Review of a minibinder against plant DNA-3-methyladenine glycosylase II

Target sequence: MSFPRSIPTTSSTPESSSLDSFRYHSNTVVMTPKPQRFKRVAKPPTTPPRKTRRSILPNPSSSSEPHISFENTKPLPREFFQIDALDLAPRLLGKFLRRDDVVLQITEVEAYRSNDSASHGRFGITPRTAPVFGPGGHAYVYLCYGLHTMLNVVADKEGVGAGVLIRSCAPICGLDVIQQRRGQKTDKPILLTGPGKVGQALGLSTEWSNHPLYTPGGVELLDGPEPENILVGPRVGIQFALPEHVDALWRFAIADSAWISAPRNTLRPPL

Starting binder, 81 residues: MTKEEKIERFLNYLEEELEDFLEAYKINGPSPEEVENFLNHMVFPFVTFFKFLAKAEDDDDDDDDDDDDEDDDDDGNFAGM

Predicted starting complex, target first:
Amino acid sequence: MSFPRSIPTTSSTPESSSLDSFRYHSNTVVMTPKPQRFKRVAKPPTTPPRKTRRSILPNPSSSSEPHISFENTKPLPREFFQIDALDLAPRLLGKFLRRDDVVLQITEVEAYRSNDSASHGRFGITPRTAPVFGPGGHAYVYLCYGLHTMLNVVADKEGVGAGVLIRSCAPICGLDVIQQRRGQKTDKPILLTGPGKVGQALGLSTEWSNHPLYTPGGVELLDGPEPENILVGPRVGIQFALPEHVDALWRFAIADSAWISAPRNTLRPPL
Amino acid sequence: MTKEEKIERFLNYLEEELEDFLEAYKINGPSPEEVENFLNHMVFPFVTFFKFLAKAEDDDDDDDDDDDDEDDDDDGNFAGM
Repeated sequence: MSFPRSIPTTSSTPESSSLDSFRYHSNTVVMTPKPQRFKRVAKPPTTPPRKTRRSILPNPSSSSEPHISFENTKPLPREFFQIDALDLAPRLLGKFLRRDDVVLQITEVEAYRSNDSASHGRFGITPRTAPVFGPGGHAYVYLCYGLHTMLNVVADKEGVGAGVLIRSCAPICGLDVIQQRRGQKTDKPILLTGPGKVGQALGLSTEWSNHPLYTPGGVELLDGPEPENILVGPRVGIQFALPEHVDALWRFAIADSAWISAPRNTLRPPL
Repeated sequence: MTKEEKIERFLNYLEEELEDFLEAYKINGPSPEEVENFLNHMVFPFVTFFKFLAKAEDDDDDDDDDDDDEDDDDDGNFAGM
């Protein structure tokens, strides 16, 4: 019989009244609510020797973007993004995301194609998914489980409904801002290995959906070195999808990077 | 973030998931298997949210390594797009 009214009665429900994470502070991304309790912190046990031997900017980013200054670097052109998500995803590895003084290098991604039972677009166009069906080269930002801001790069032509999730990055510029936004003082991979961490580091919210990544200003996607070797594997967290999509090797990462989210043991060299 | 804000954010996420699902089956309604698949899809989001609520009662989580357990490493089952 009919299901419960199928029709969404909530279209006008309080989106405007719903708590907008971006509105938590009208565009100002402030850190977490203060755990920094001085008291606690007064424990410098600060074991000075944090073996965090990991230095910041580890990636020898000296590649084709060599001189390293990003001030004269232009965003990738719109056409770069208007291809199949399965082709776009590995090409995003090594590219840079820039917002203001923060620059991140993309180290791990996942592709989502049309007709993919793992995708938000699997049910077609809805108020939430409309950006996914836009033209390639735009952001789709969504708040996963109410907790994590997830940055996706829309791919392909308008109407297709495909994109690439940015799962991990390495910090290149703006480490202090990244740490402040993440509420973490570490420079270890845990800082940026996870898609919600990437979104938080860039200070994104769902209002960034539809933002063009190929125009100057806001969040930009910049050219970067092509990685020498990549890893591929199944995507994470899609057990609800059809078996062929669960098993598809549509997760890609830079092989020699420490900046890859778990699980790493499902990634392998392609054949 | 207050407990009420966390709940409201999660309810909005659930509403979005439901709206997407209802759009897919607006003409014929879902089969029992399709409903079951949707419910299975929602299990992990609920588990994650309940852990998030429990952790929030302690407001400290900025220290490292001890947070591996639930941590927002968010490596887990986060589906992307």

The binder met the target with two helices and a C-terminal tail. Helix 1 ran past target Phe123, Thr126 and Arg128, both helices flanked Tyr145, and the tail reached in among Tyr112, His120, Met150 and Arg167. Below, residues numbered up to 81 are the binder's and those above 100 are the target's. All structures and binding effects here are model predictions, not experimental findings.

Round 1. E16L and D20T changed two acids on helix 1. Glu16 had rested against Arg128, while Asp20 had formed a salt bridge with it and a hydrogen bond to Thr126. The main finding was that the pair greatly weakened the predicted interaction. The variant could not be placed reliably. Removing negative charge beside the arginine was a plausible cause.

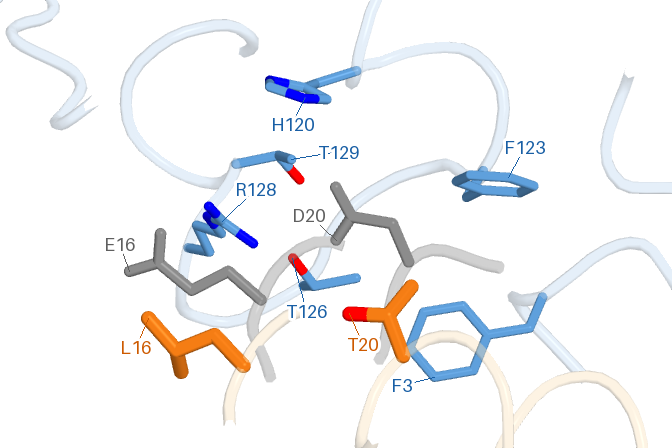
D20T and E16L near target Phe123, Thr126 and Arg128, with old side chains gray, new ones orange and target residues blue. Only one of the repeated predictions is pictured each time, with dashes for its possible hydrogen bonds; the text counts only contacts that most of the models share.

Round 2. E17A replaced a salt-bridge partner of Arg128, and F52Y a helix 2 ring lying against Leu147. The modelled binder was likely looser than the working design. Tyr52 still met Leu147, but Ala17 held nothing steadily, and Glu16 left Arg128 as the binder moved. The lost charge pair seemed the likelier explanation.

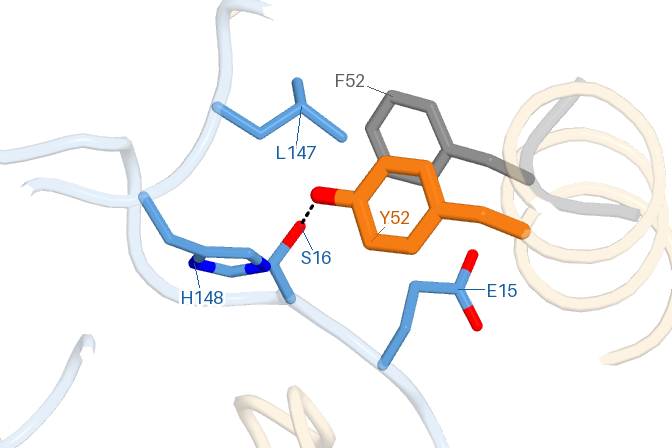
F52Y beside target Leu147 and His148.

Round 3. E17Q, A24N and D62N introduced amides. Glu17 had paired with Arg128, Ala24 had touched Phe123, and Asp62 had no lasting contact. Swapped into the working design, they severely impaired predicted binding. No dependable complex emerged. Glutamine cannot supply glutamate's charge, and asparagine may have suited the aromatic neighbour poorly.

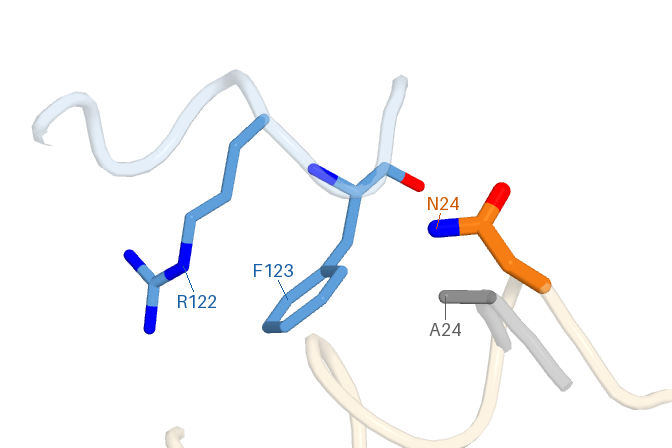
A24N near target Arg122 and Phe123.

Round 4. F38G removed a helix 2 ring with no steady target contact, and A79P changed a tail residue touching Phe240. With both made, the binder was predicted to bind better. Pro79 kept Phe240, reached Cys144 and Tyr145, and made a backbone hydrogen bond to Tyr142. Gly38 grazed Arg122, and the repositioned binder brought His41 to the Ser117 backbone. Proline may have stiffened the tail usefully, though the mutations were not separated. Both entered the working design.

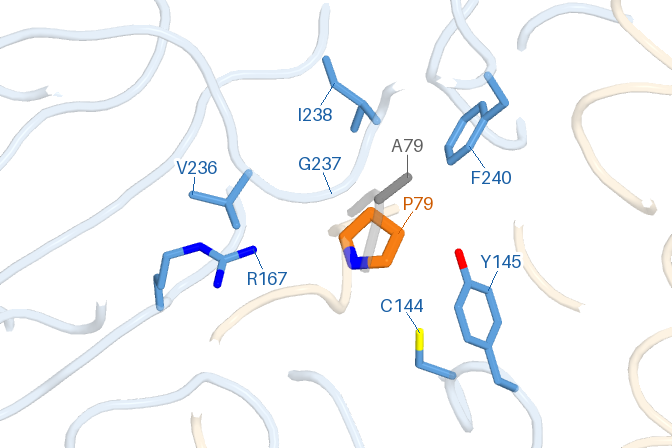
A79P among target Cys144, Tyr145, Gly237 and Phe240.

Round 5. M1Y, E16D and E17G altered the N-terminus and helix 1. Met1 had been free, Glu16 had touched Arg128, and Glu17 now bridged both Arg122 and Arg128. The variant's computed affinity appeared lower than the working design's. Tyr1 stayed free, and Asp16 and Gly17 only brushed Arg128. A new salt bridge from Asp73 to Arg182 apparently did not make up for those lost. Glycine may also have loosened the helix.

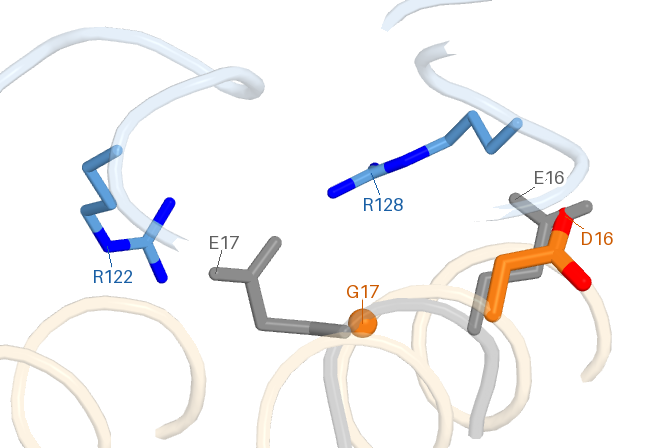
E17G and E16D near target Arg122 and Arg128.

Round 6. E16Q and E17A neutralized the glutamates facing Arg128, including the bridge to Arg122, while F52M replaced the ring against Leu147. What stood out was a much weaker predicted interaction. The binder found no reliable placement. Like the earlier Glu17 replacements, this suggested a need for negative charge there, although Met52 may have contributed.

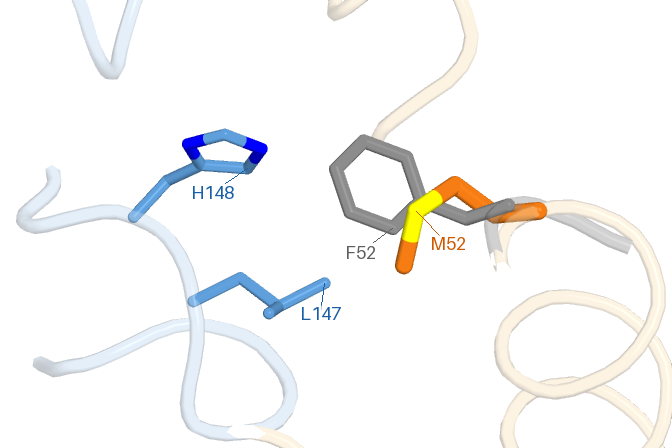
F52M beside target Leu147 and His148.

Round 7. H41E and F78V changed helix 2 and the tail. His41 had hydrogen-bonded to Arg122 and the Ser117 backbone and touched Ala118 and Phe240. Phe78 had lain against Cys144, Tyr145, Leu147 and His148, its backbone bonded to Arg167. The modelled binder came out far looser than the working design. Its position was too uncertain to yield contacts, and this round alone could not single out either mutation.

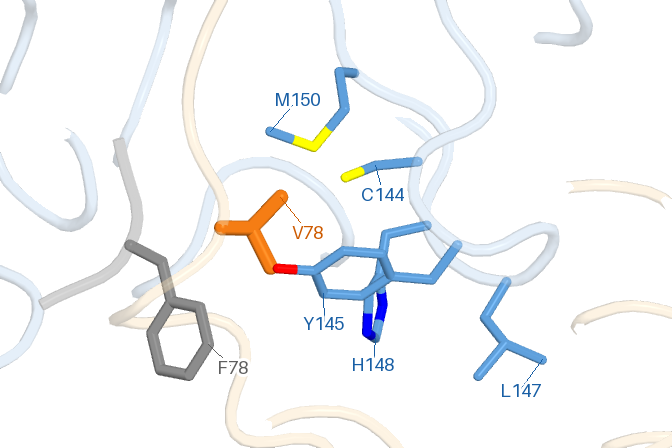
F78V among target Cys144, Tyr145, Leu147, His148 and Met150.

Round 8. D20H replaced the acid engaging Thr126 and Arg128, and I27L changed a helix 1 residue without steady contact. Placed in the working design, they impaired predicted binding. His20 touched Phe123 and Thr126 but made neither the hydrogen bond nor the salt bridge, and Leu27 stayed free. Those losses probably outweighed new polar contacts from the tail to Gln184 and Lys197.

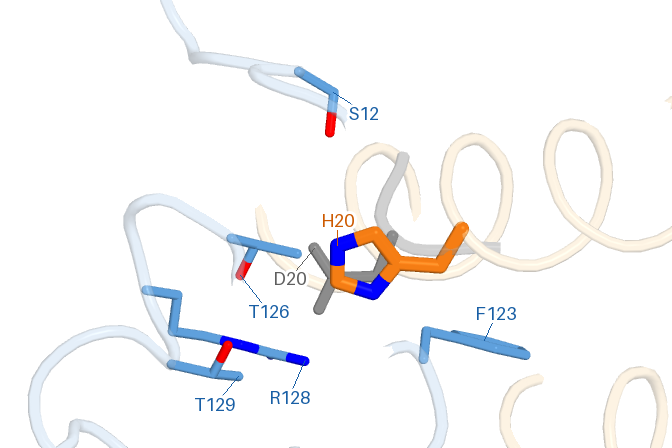
D20H near target Phe123, Thr126 and Arg128.

Round 9. N37L replaced a helix 2 residue hydrogen-bonded to Arg122 and the Phe240 backbone, and F78P replaced the tail ring beside Cys144 and His148. With these made, the binder was expected to bind about equally well. Leu37 touched Ser117, while Pro78 met Cys144 and Met150 without the backbone bond to Arg167. Neither the ring nor the asparagine's bonds therefore seemed essential. The working design was unchanged.

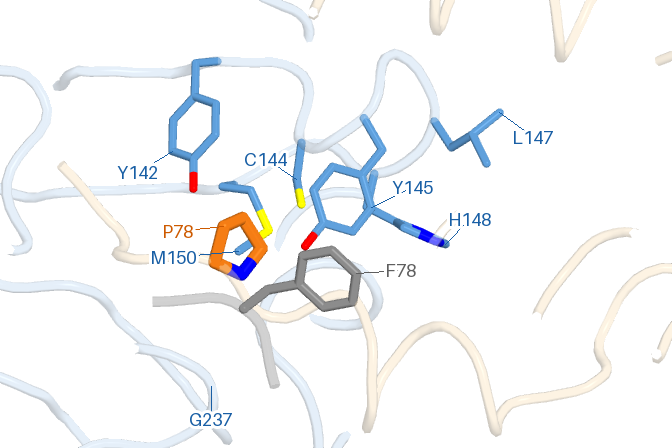
F78P among target Tyr142, Cys144, His148 and Met150.

Round 10. F21Y, E33Q and P79K changed residues touching, respectively, Phe123, Leu242 and the Cys144, Tyr145 and Phe240 cluster. Predicted affinity seemed about the same as the working design's. Tyr21 kept Phe123, and Gln33 lost its contact. Lys79 retained Phe240 and the backbone bond to Tyr142, adding hydrogen bonds to His120 and the Ala118 backbone. These may have offset proline's lost packing. Nothing was carried forward.

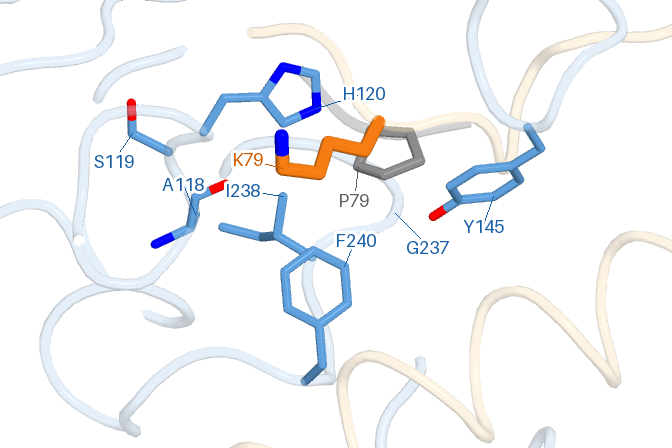
P79K near target Ala118, His120, Tyr145 and Phe240.

Round 11. D20H and H41E came together, replacing the partner of Thr126 and Arg128 and the histidine between Arg122 and Phe240. The point to note was that they sharply weakened the predicted interaction. No trustworthy complex resulted. The fall exceeded round 8's, casting suspicion on Glu41. Although an acid might pair with Arg122, it lacks histidine's ring and ability to donate a hydrogen bond.

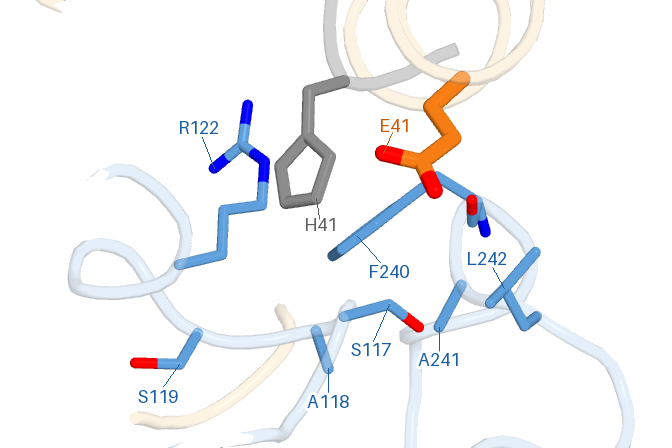
H41E near target Ser117, Ala118, Arg122 and Phe240.

Round 12. P30L changed a free residue in the loop between the helices, and F78V again replaced the ring beside Cys144, Tyr145, Leu147 and His148. The modelled binder was likely tighter than the working design. Leu30 reached Phe123, and Asn28 gained hydrogen bonds to the Phe123 and Ile125 backbones, though Glu17 lost Arg122. Val78 kept the Arg167 bond and traded Leu147 for Met150. A better hold around Phe123 may have helped, and valine's acceptance further implicated Glu41 in round 7. Both mutations were kept.

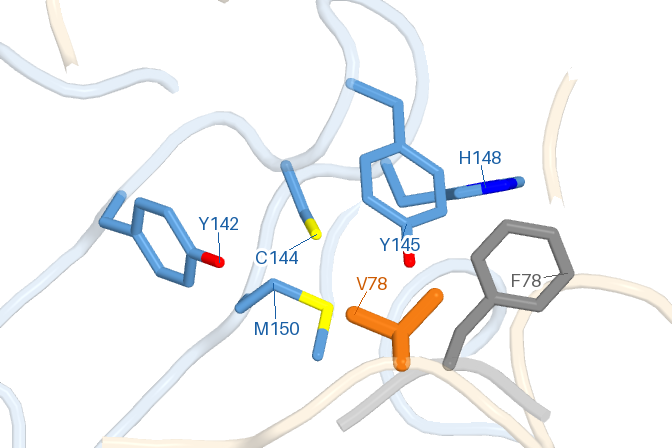
F78V among target Tyr142, Cys144, Tyr145, His148 and Met150.

Round 13. Y13E, F21Y and F49L changed three aromatics. Tyr13 had lain against Cys144 and Tyr145, Phe21 had skimmed Phe123, and Phe49 had met Leu147. Introduced into the working design, they badly impaired predicted binding. The complex could not be modelled with confidence. Since Tyr21 had been tolerated before, a charge beside the largely nonpolar Tyr145 loop or the loss of Phe49's ring was more suspect.

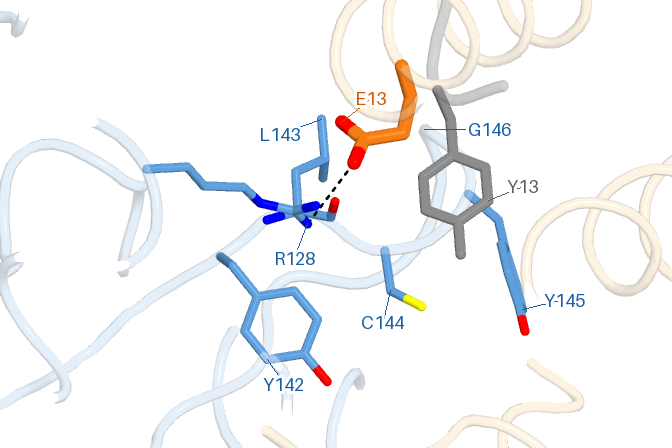
Y13E near target Leu143, Cys144, Tyr145 and Gly146.

Round 14. Y13Q replaced the tyrosine against Cys144 and Tyr145. D75E lengthened a tail acid that had touched His148, Gly194 and Pro195 and hydrogen-bonded to the Gly196 and Lys197 backbones. With both made, the binder was predicted to bind far worse. Gln13 bonded to the Leu143 backbone, but Glu75 made only glancing contacts. Val78 lost its Arg167 bond and Asp20 its salt bridge. Glutamate was probably too long for the backbone site that aspartate fitted.

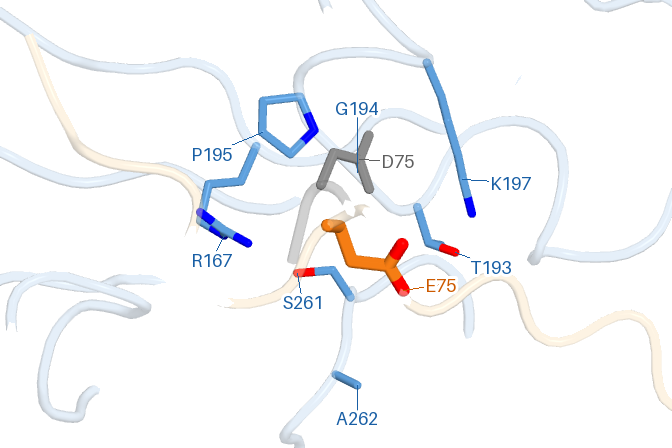
D75E near target Arg167, Gly194, Pro195 and Lys197.

Round 15. F10M replaced a helix 1 ring against Tyr145, and E33R reversed the charge of a residue by then without steady contact. Computed affinity appeared far below the working design's. Met10 still met Tyr145, Arg33 reached Leu242, and the tail gained backbone bonds to Tyr142. The contacts did not explain the drop.

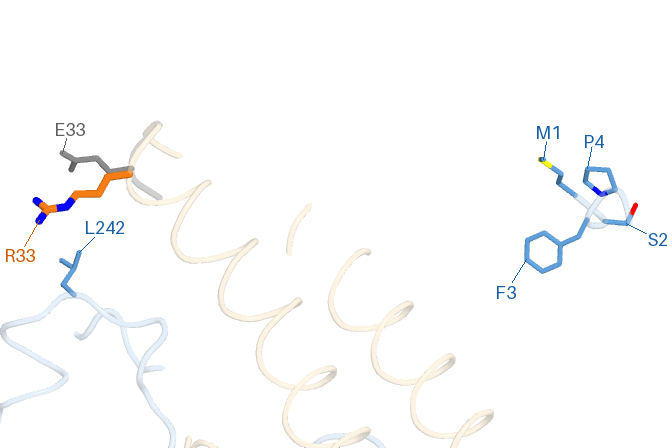
E33R near target Leu242 and the target's N-terminal Phe3 and Pro4.

Round 16. Y13Q, N37L and P45K spanned both helices. Tyr13 had touched Cys144 and Tyr145, Asn37 had hydrogen-bonded to Arg122 and the Ser117 and Phe240 backbones, and Pro45 had met Tyr145. The key result was a stronger predicted interaction. Gln13 again bonded to the Leu143 backbone, Leu37 nestled among Ser117, Arg122, Phe123 and Phe240, and Lys45 stayed against Tyr145. His41 regained a hydrogen bond to Arg122, and Phe49 reached Tyr145. Removing proline may have regularized helix 2, but no mutation could be credited alone. All were kept, and Gln13's presence pointed to Glu75 as round 14's problem.

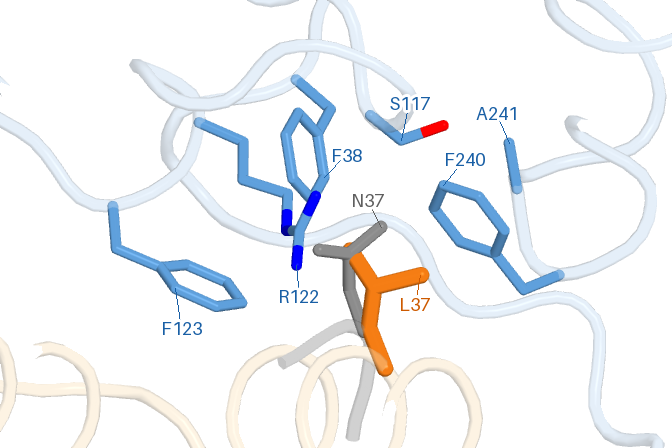
N37L among target Ser117, Arg122, Phe123 and Phe240.

The best design came from round 16 and carried Y13Q, P30L, N37L, F38G, P45K, F78V and A79P. It was predicted to bind far better than the start, with a confidently modelled interface.

Final binder: MTKEEKIERFLNQLEEELEDFLEAYKINGLSPEEVELGLNHMVFKFVTFFKFLAKAEDDDDDDDDDDDDEDDDDDGNVPGM

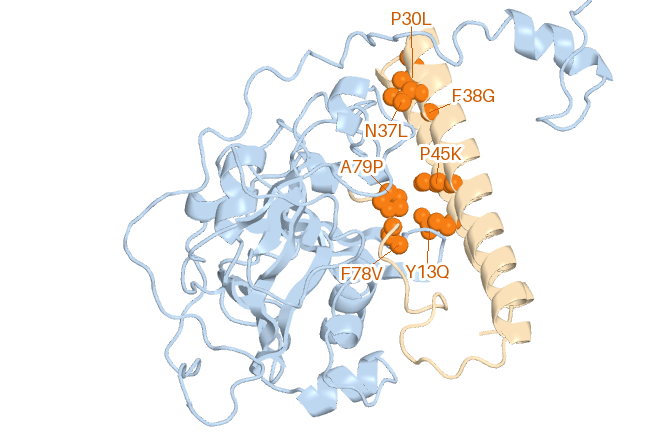
The final complex, with the target pale blue, the binder pale orange and side chains that differ from the start as orange spheres.

Overall, the predictions favored acids at binder positions 17 and 20, facing target Arg128 and Thr126, histidine at 41 between Arg122 and Phe240, and the short Asp75 against the Gly196 and Lys197 backbones. They favored nonpolar cover for Phe123 from Phe21, Leu30 and Leu37. Around Tyr145, the best design held the rings of Phe10 and Phe49, Lys45, and a neutral hydrogen-bonding Gln13. In the tail, position 78 accepted nonpolar residues of varied size and position 79 took proline or lysine. Gly80 and Met81 anchored the end near Tyr112 and His120, but were never varied.

The predictions disfavored removing acids from 16, 17 or 20, placing glutamate at 13, 41 or 75, and combining Met10 with Arg33. Because every round changed several residues, these preferences remained inferences.